# Reshaping a minibinder against ribosomal protein eL31

The target is the archaeal large ribosomal subunit protein eL31: MEEKILKIPLGKVRKHSRHSRANKAVKVAKEELSKHLKLDKDDIYLDQGINEKIWENGIQNPPSKIKVRAMKFEDGVAEVELAEE

The starting design is a helical minibinder of 92 residues: SERMKRLINRMKRQIWFRLRDYASQEDLKKIESEMFEETIEMFENNDPDDLGAVRELFDRWYRIFVSHGVDEEKIREAMEEVWREFMERVRQ

The predicted pose of the binder on its target:
Amino acid sequence: MEEKILKIPLGKVRKHSRHSRANKAVKVAKEELSKHLKLDKDDIYLDQGINEKIWENGIQNPPSKIKVRAMKFEDGVAEVELAEE
Amino acid sequence: SERMKRLINRMKRQIWFRLRDYASQEDLKKIESEMFEETIEMFENNDPDDLGAVRELFDRWYRIFVSHGVDEEKIREAMEEVWREFMERVRQ
């Protein structure tokens, strides 16, 4: 089992329409995690707290970055949760 | 089936996550490795769709946490909830 703390930039989603920003932020987060963890996106599971953080200020206002704890298990899957600052 | 293997592994990880505050980080790494080994052995020797075999694996995971000194009431609470969630997913 392997643990990593990562800061995931989400600011580029603000270039998209207001209706799609939060959905795009989730997708961007999985893409960035896939690169860092060297895993397929389908093998990355985001804890519900991350989704709640992205949506807490409405679909138009996802945060510009999130800090996460990613835990890569021996079965080849990563589980990801928000990290405290 | 590959679906059942994914659901079983998800159940394994969820149990580990719920119990991570009740063991040291060193013990948690050993527990994760031991759970993984038991899961692979079960897959090699059984049909993953056999719920009896899954239940036996589940009971072996329980004993792994006990062997590392985790509070049995906490183990039971976490595992009963995760088993319930696993069965809901199996029925879908």

The site on the target combines strands and loops. The strands carry the hydrophobic M71, F73 and V77 alongside the acidic E79 and E81, while the loops supply M1 and another acidic pair, E74 and D75. In the starting design, the binder's helix 1 laid W16 and F17 against M71 and F73, and reached the surrounding acids with K12, R13 and R20. Helix 2 met the loop residues through E32 and F36.

All structures and outcomes here were computed rather than measured, with the effect of each mutation inferred from how a structure prediction model rated the interface. Each step was made on the running best and compared with it.

## Around the target's F73 and E74

The first step was R13K in the binder's helix 1, and predicted binding was weaker. R13 had rested against the target's F73, V77 and E79 while forming salt bridges with D75 and E79. With lysine, the binder could not be placed reliably. Lysine keeps the positive charge, so the loss may reflect arginine's longer reach and its broad guanidinium group, which can span separate acids. The starting design remained the running best.

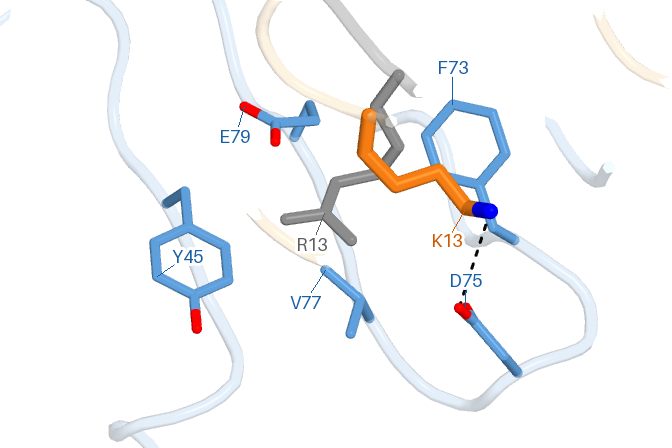
R13K near the target's F73, D75, V77 and E79, with the old side chain in gray, the new one in orange and target residues in blue. These views use one predicted model apiece and draw its polar contacts as dashes; a bond that most other predictions lack is treated as absent in the text.

With E32D in helix 2, the modelled interaction got stronger. Both glutamate and aspartate hydrogen-bonded to the backbone of the target's M1 and E74, lay against M1, F73 and E74, and sat near E74's negative charge. Those shared contacts don't explain the gain, though a side chain shorter by one methylene may make the same bonds with less strain or less loss of freedom. D32 was carried forward.

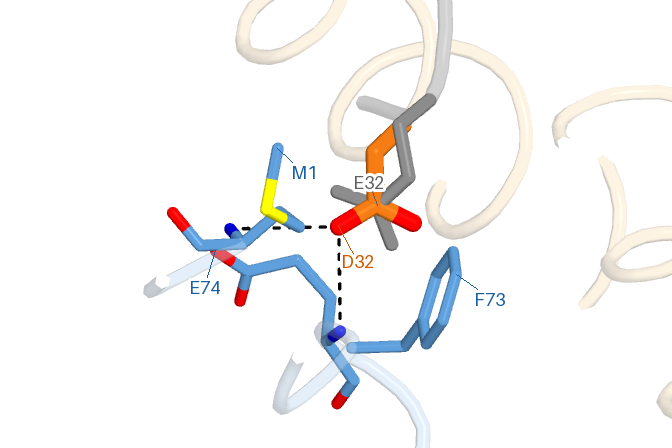
E32D beside the target's M1, F73 and E74.

Next came R13K+D32F, which made predicted binding much weaker. The pair replaced both the arginine that bridged the target's D75 and E79 and the aspartate that held its backbone, and no dependable model of the complex emerged. This step alone could not divide the loss between the two mutations.

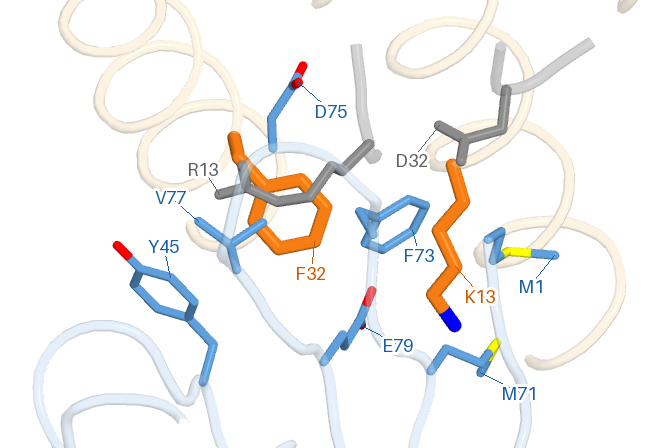
R13K+D32F among the target's M1, M71, F73, D75 and E79.

D32F was then tried by itself, and the modelled interaction was again far weaker. The binder's placement was uncertain even with R13 intact. A phenyl ring might seem a good partner for the target's M1 and F73, but it is bulky and cannot replace a carboxylate's hydrogen bonds to the backbone. The running best kept D32.

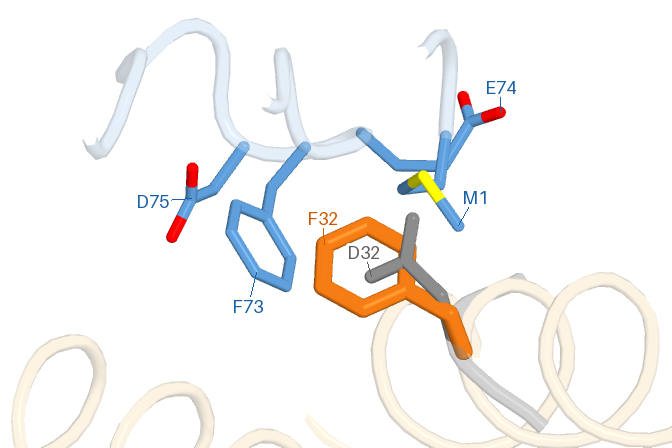
D32F laid onto the earlier design's pose, with the target's M1, F73, E74 and D75.

One position along helix 2, S33N weakened predicted binding. Serine only grazed the target's E74, and asparagine did the same. The contacts offer no clear reason for the difference between these small polar residues, and the mutation was dropped.

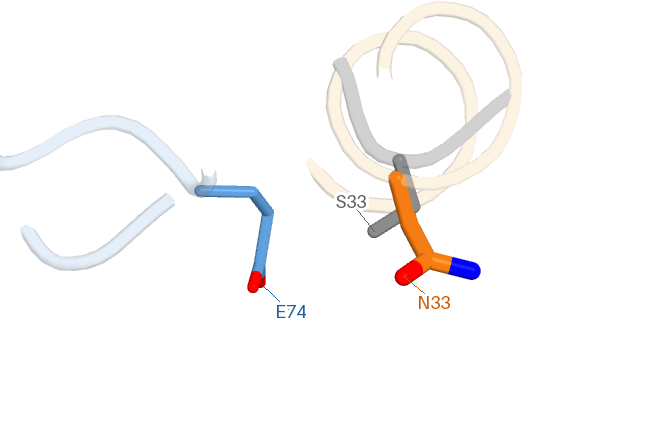
S33N next to the target's E74.

## The M71 and F73 patch

The step W16L+Q25N gave a weaker modelled interaction. In the running best, the binder's W16 covered the target's M1 and F73, whereas leucine reached only F73. The neighbouring binder residue F17 also lost its packing against F73 and E79. On helix 2, Q25 had brushed the target's E3, and N25 made no consistent contact. Losing the broad indole surface is a plausible cause, but neither mutation was tested alone.

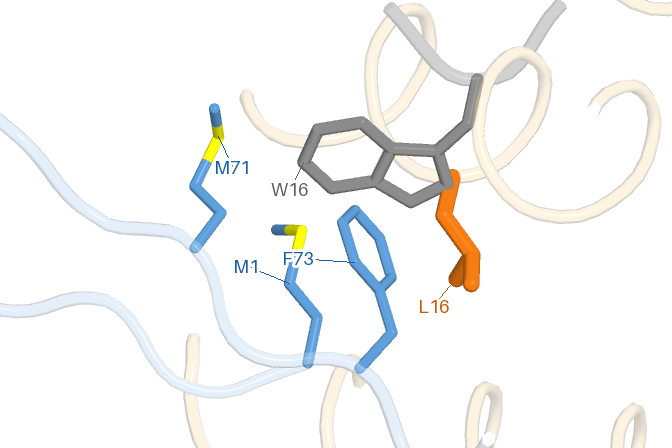
W16L with the target's M1, M71 and F73.

Predicted binding also fell with F17W+F36Y, which enlarged an aromatic residue on each of the two helices. W17 stayed on the target's M71 and F73 but touched E81 in place of E79. Y36 lay against E74 and D75, as phenylalanine had. The larger ring may have fitted less well, or the new hydroxyl may have been costly to bury. Neither mutation was kept.

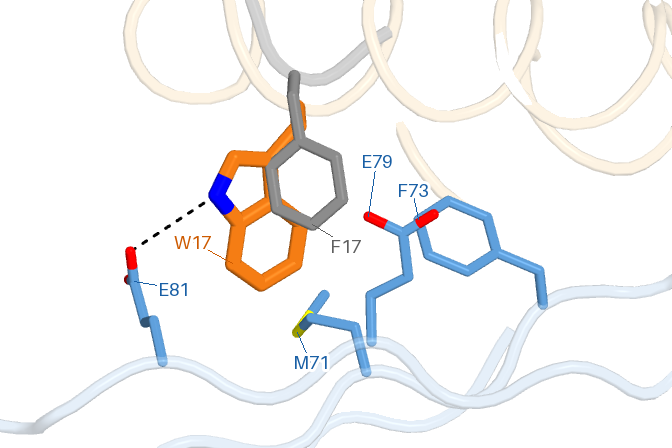
F17W against the target's M71, F73, E79 and E81.

## The acidic loop at E74 and D75

S33K made the modelled interaction stronger. Like serine and asparagine before it, lysine made only glancing contact with the target's E74, and no salt bridge appeared. Of the three, however, only lysine is positively charged, so longer-range attraction to the acidic loop is a reasonable inference. K33 joined D32 in the running best.

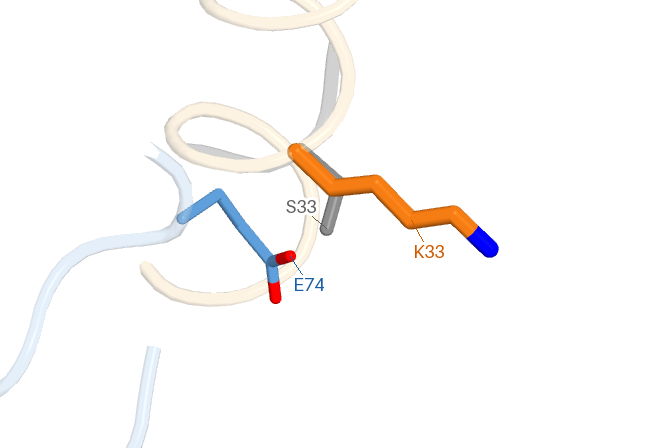
S33K next to the target's E74.

Placing a lysine one position earlier, with D32K, left predicted binding far weaker. The binder's D32 sat close to the target's E74, so reversing its charge might have been expected to relieve a repulsion. Instead, the model found no convincing arrangement for the complex. Aspartate's hydrogen bonds to the backbone of M1 and E74 probably mattered more than the nearby like charge, and a lysine side chain cannot accept such bonds.

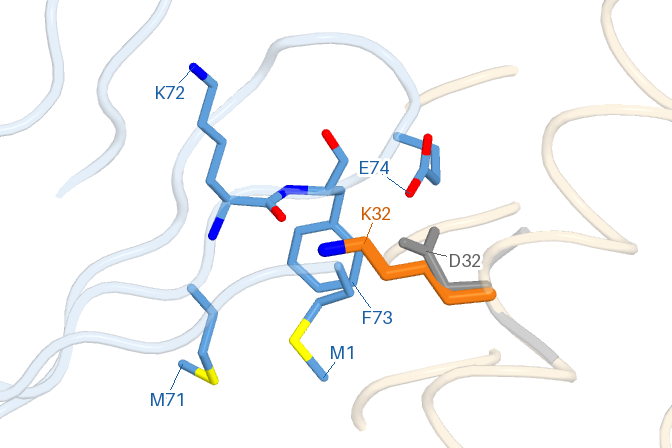
D32K laid onto the earlier design's pose, with the target's M1, K72, F73 and E74.

The modelled interaction got much weaker with F36K as well. The phenylalanine on helix 2 had packed against the target's E74 and D75, and the lysine variant could not be positioned with any certainty. Acidic residues have carbon atoms and backbone to lean on as well as charges, and this part of the loop appears to need a firm, largely nonpolar partner.

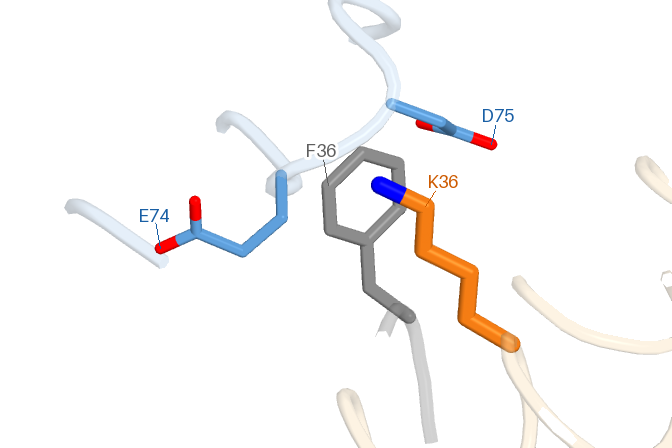
F36K facing the target's E74 and D75.

R13S+F36R changed both helices and sharply weakened predicted binding. It removed the arginine that paired with the target's D75 and E79, along with the ring that lay on E74 and D75, leaving the bound geometry unresolved. The result fits the idea that a flexible cation is a poor substitute for the binder's F36, although R13S may have contributed.

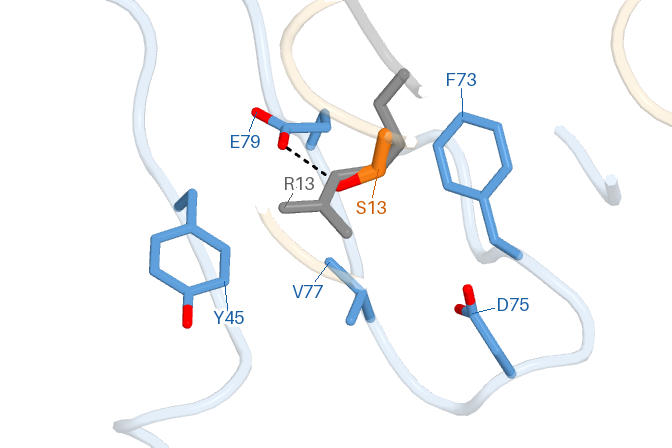
R13S near the target's F73, D75, V77 and E79.

## Across the strands and back to D75

On helix 1, F17Y made the modelled interaction weaker. Tyrosine kept phenylalanine's contacts with the target's M71, F73 and E79. Elsewhere, the binder's Q25 lost a hydrogen bond that it made to the target's E3 in the running best, and the binder's K29 came to rest on M1. The added hydroxyl may be awkward on this partly hydrophobic surface, but the contacts don't settle the cause.

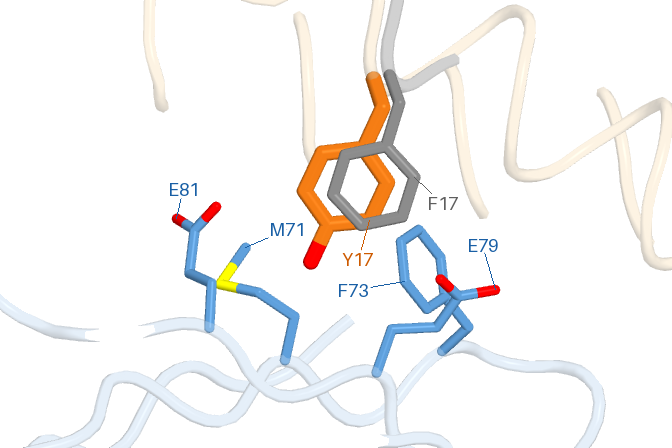
F17Y against the target's M71, F73, E79 and E81.

For N9S+D32K, predicted binding was much weaker. The binder's N9 had leaned on the target's D75, and D32 had held the backbone of M1 and E74. The variant gave no trustworthy structure of the complex. Since D32K alone had already caused a large loss on the same running best, this step says little about serine at position 9.

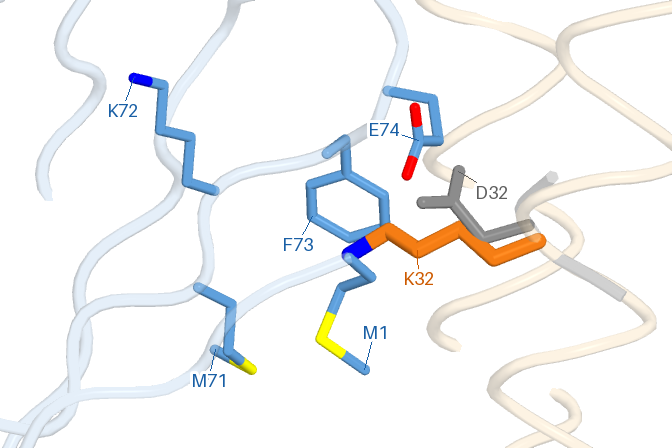
D32K laid onto the earlier design's pose, near the target's M1, M71, F73 and E74.

Two methionines, F17M+R20M, left predicted binding essentially unchanged. M17 touched the target's M71, F73 and E79 just as the ring had, while M20 traded arginine's salt bridge with E81 for packing against M71. The binder's N9 and K12 stopped packing against D75, and its Q25 lost the hydrogen bond to E3. New hydrophobic contact may have offset those losses. With no clear gain, the running best stayed as it was.

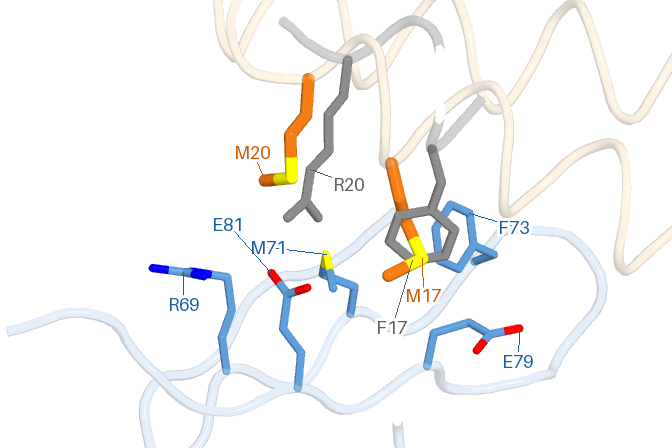
F17M+R20M over the target's R69, M71, F73, E79 and E81.

Removing a side chain with N9G weakened the modelled interaction. Asparagine had rested against the target's D75, which glycine scarcely reached. The binder's K12 also lost its packing on D75 and Q25 its bond to E3, while K29 gained contact with M1. Thinner coverage of D75 could explain the result, as could glycine's tendency to destabilize a helix.

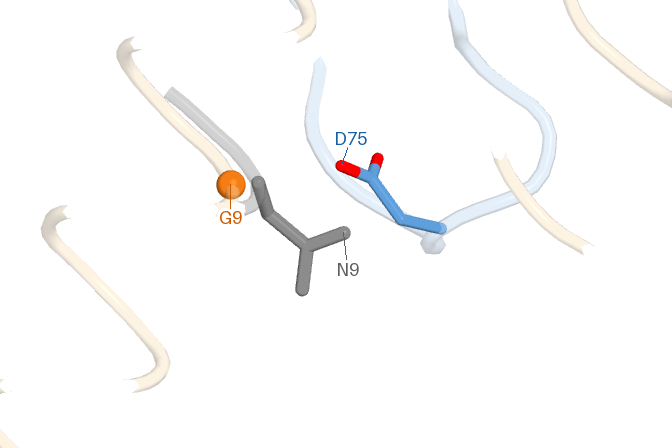
N9G beside the target's D75.

With F17L+F58M, predicted binding was stronger. L17 kept the contacts with the target's M71, F73 and E79, while position 58, on the binder's helix 3, had no lasting contact with the target before or after. The binder's R10 now lay against the target's Y45, its R20 came near the like-charged R69, and its Q25 lost the bond to E3. Leucine may seat helix 1 more comfortably, or methionine may adjust the binder's own packing, and the step cannot separate the two. Both were carried forward.

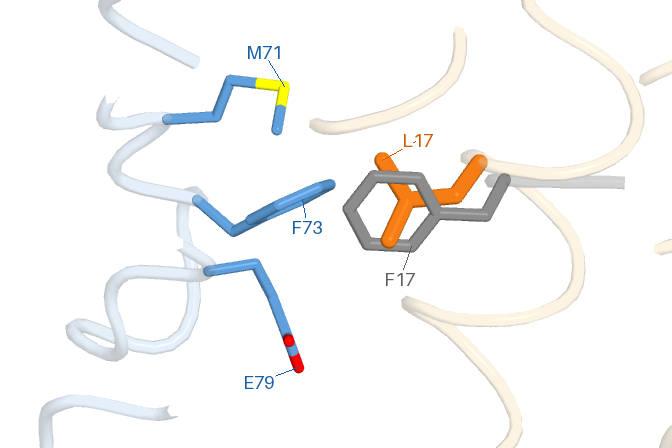
F17L against the target's M71, F73 and E79.

N9K+F36V produced a weaker modelled interaction. V36 still lay against the target's E74 and D75, but K9 only skimmed D75 despite its opposite charge. The binder's K12 lost both its packing and its salt bridge with D75, and its R10 left the target's Y45. Either the smaller side chain at 36 or the longer one at 9 could have loosened the hold on the loop, and the pair was dropped.

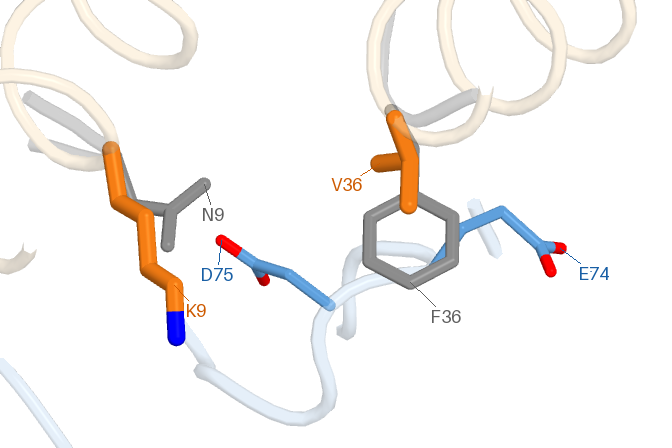
N9K+F36V around the target's E74 and D75.

R13S+Q14N, both on helix 1, lowered predicted binding. S13 still touched the target's F73 and E79 and hydrogen-bonded to E79, but it lacked arginine's salt bridges and its packing against D75 and V77. Position 14 made only light contact with E79 in either form. The binder's R6 gained a hydrogen bond to the backbone of the target's D42 and a salt bridge with D43, and its R20 was no longer close to R69. These changes apparently fell short of replacing R13, though Q14N may share in the loss. Neither mutation was kept.

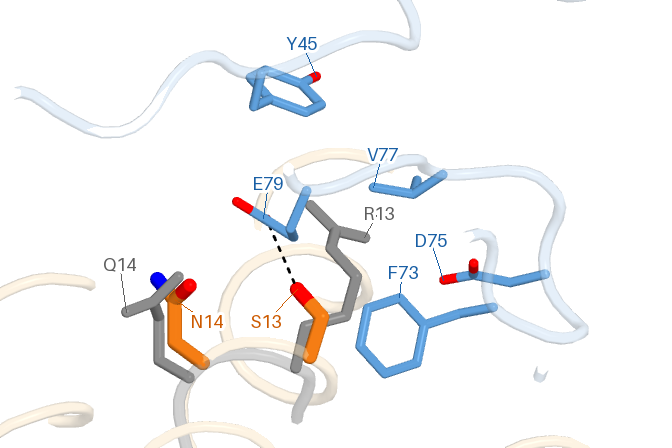
R13S+Q14N near the target's Y45, F73, D75, V77 and E79.

## The whole interface

The best design overall carried F17L+E32D+S33K+F58M. Its predicted binding was much stronger than that of the starting design, and its interface was modelled with confidence.

Its sequence is: SERMKRLINRMKRQIWLRLRDYASQEDLKKIDKEMFEETIEMFENNDPDDLGAVRELMDRWYRIFVSHGVDEEKIREAMEEVWREFMERVRQ

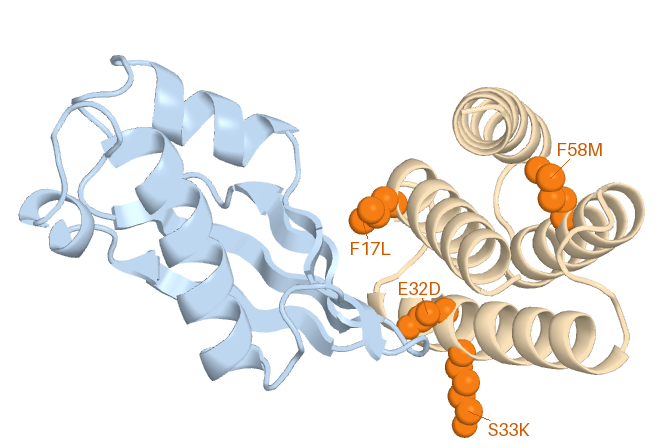
The final complex, with the target in pale blue, the binder in pale orange and the side chains that differ from the start as orange spheres.

On the binder's helix 1, the predictions favor arginine at 13, where it lies across the target's F73 and V77 and links D75 to E79. Even lysine fell short there. N9 and K12 add support at D75, and glycine at 9 is best avoided. The target's hydrophobic residues were well served by W16 on M1 and F73, and by a moderately sized nonpolar residue at 17 on M71 and F73. Tyrosine at 17 was disfavored, while the evidence for leucine and against tryptophan there, like that for keeping W16, comes only from paired mutations. The salt bridge from the binder's R20 to E81 appeared replaceable in one combination.

On helix 2, the predictions favor a short hydrogen-bond acceptor, aspartate, at 32 to hold the backbone of the target's M1 and E74, and phenylalanine at 36 to lie against E74 and D75. The clearest things to avoid are phenylalanine or lysine at 32 and lysine at 36. Although the site is acidic, added positive charge strengthened predicted binding only at the rim, at position 33, where it displaced no close contact.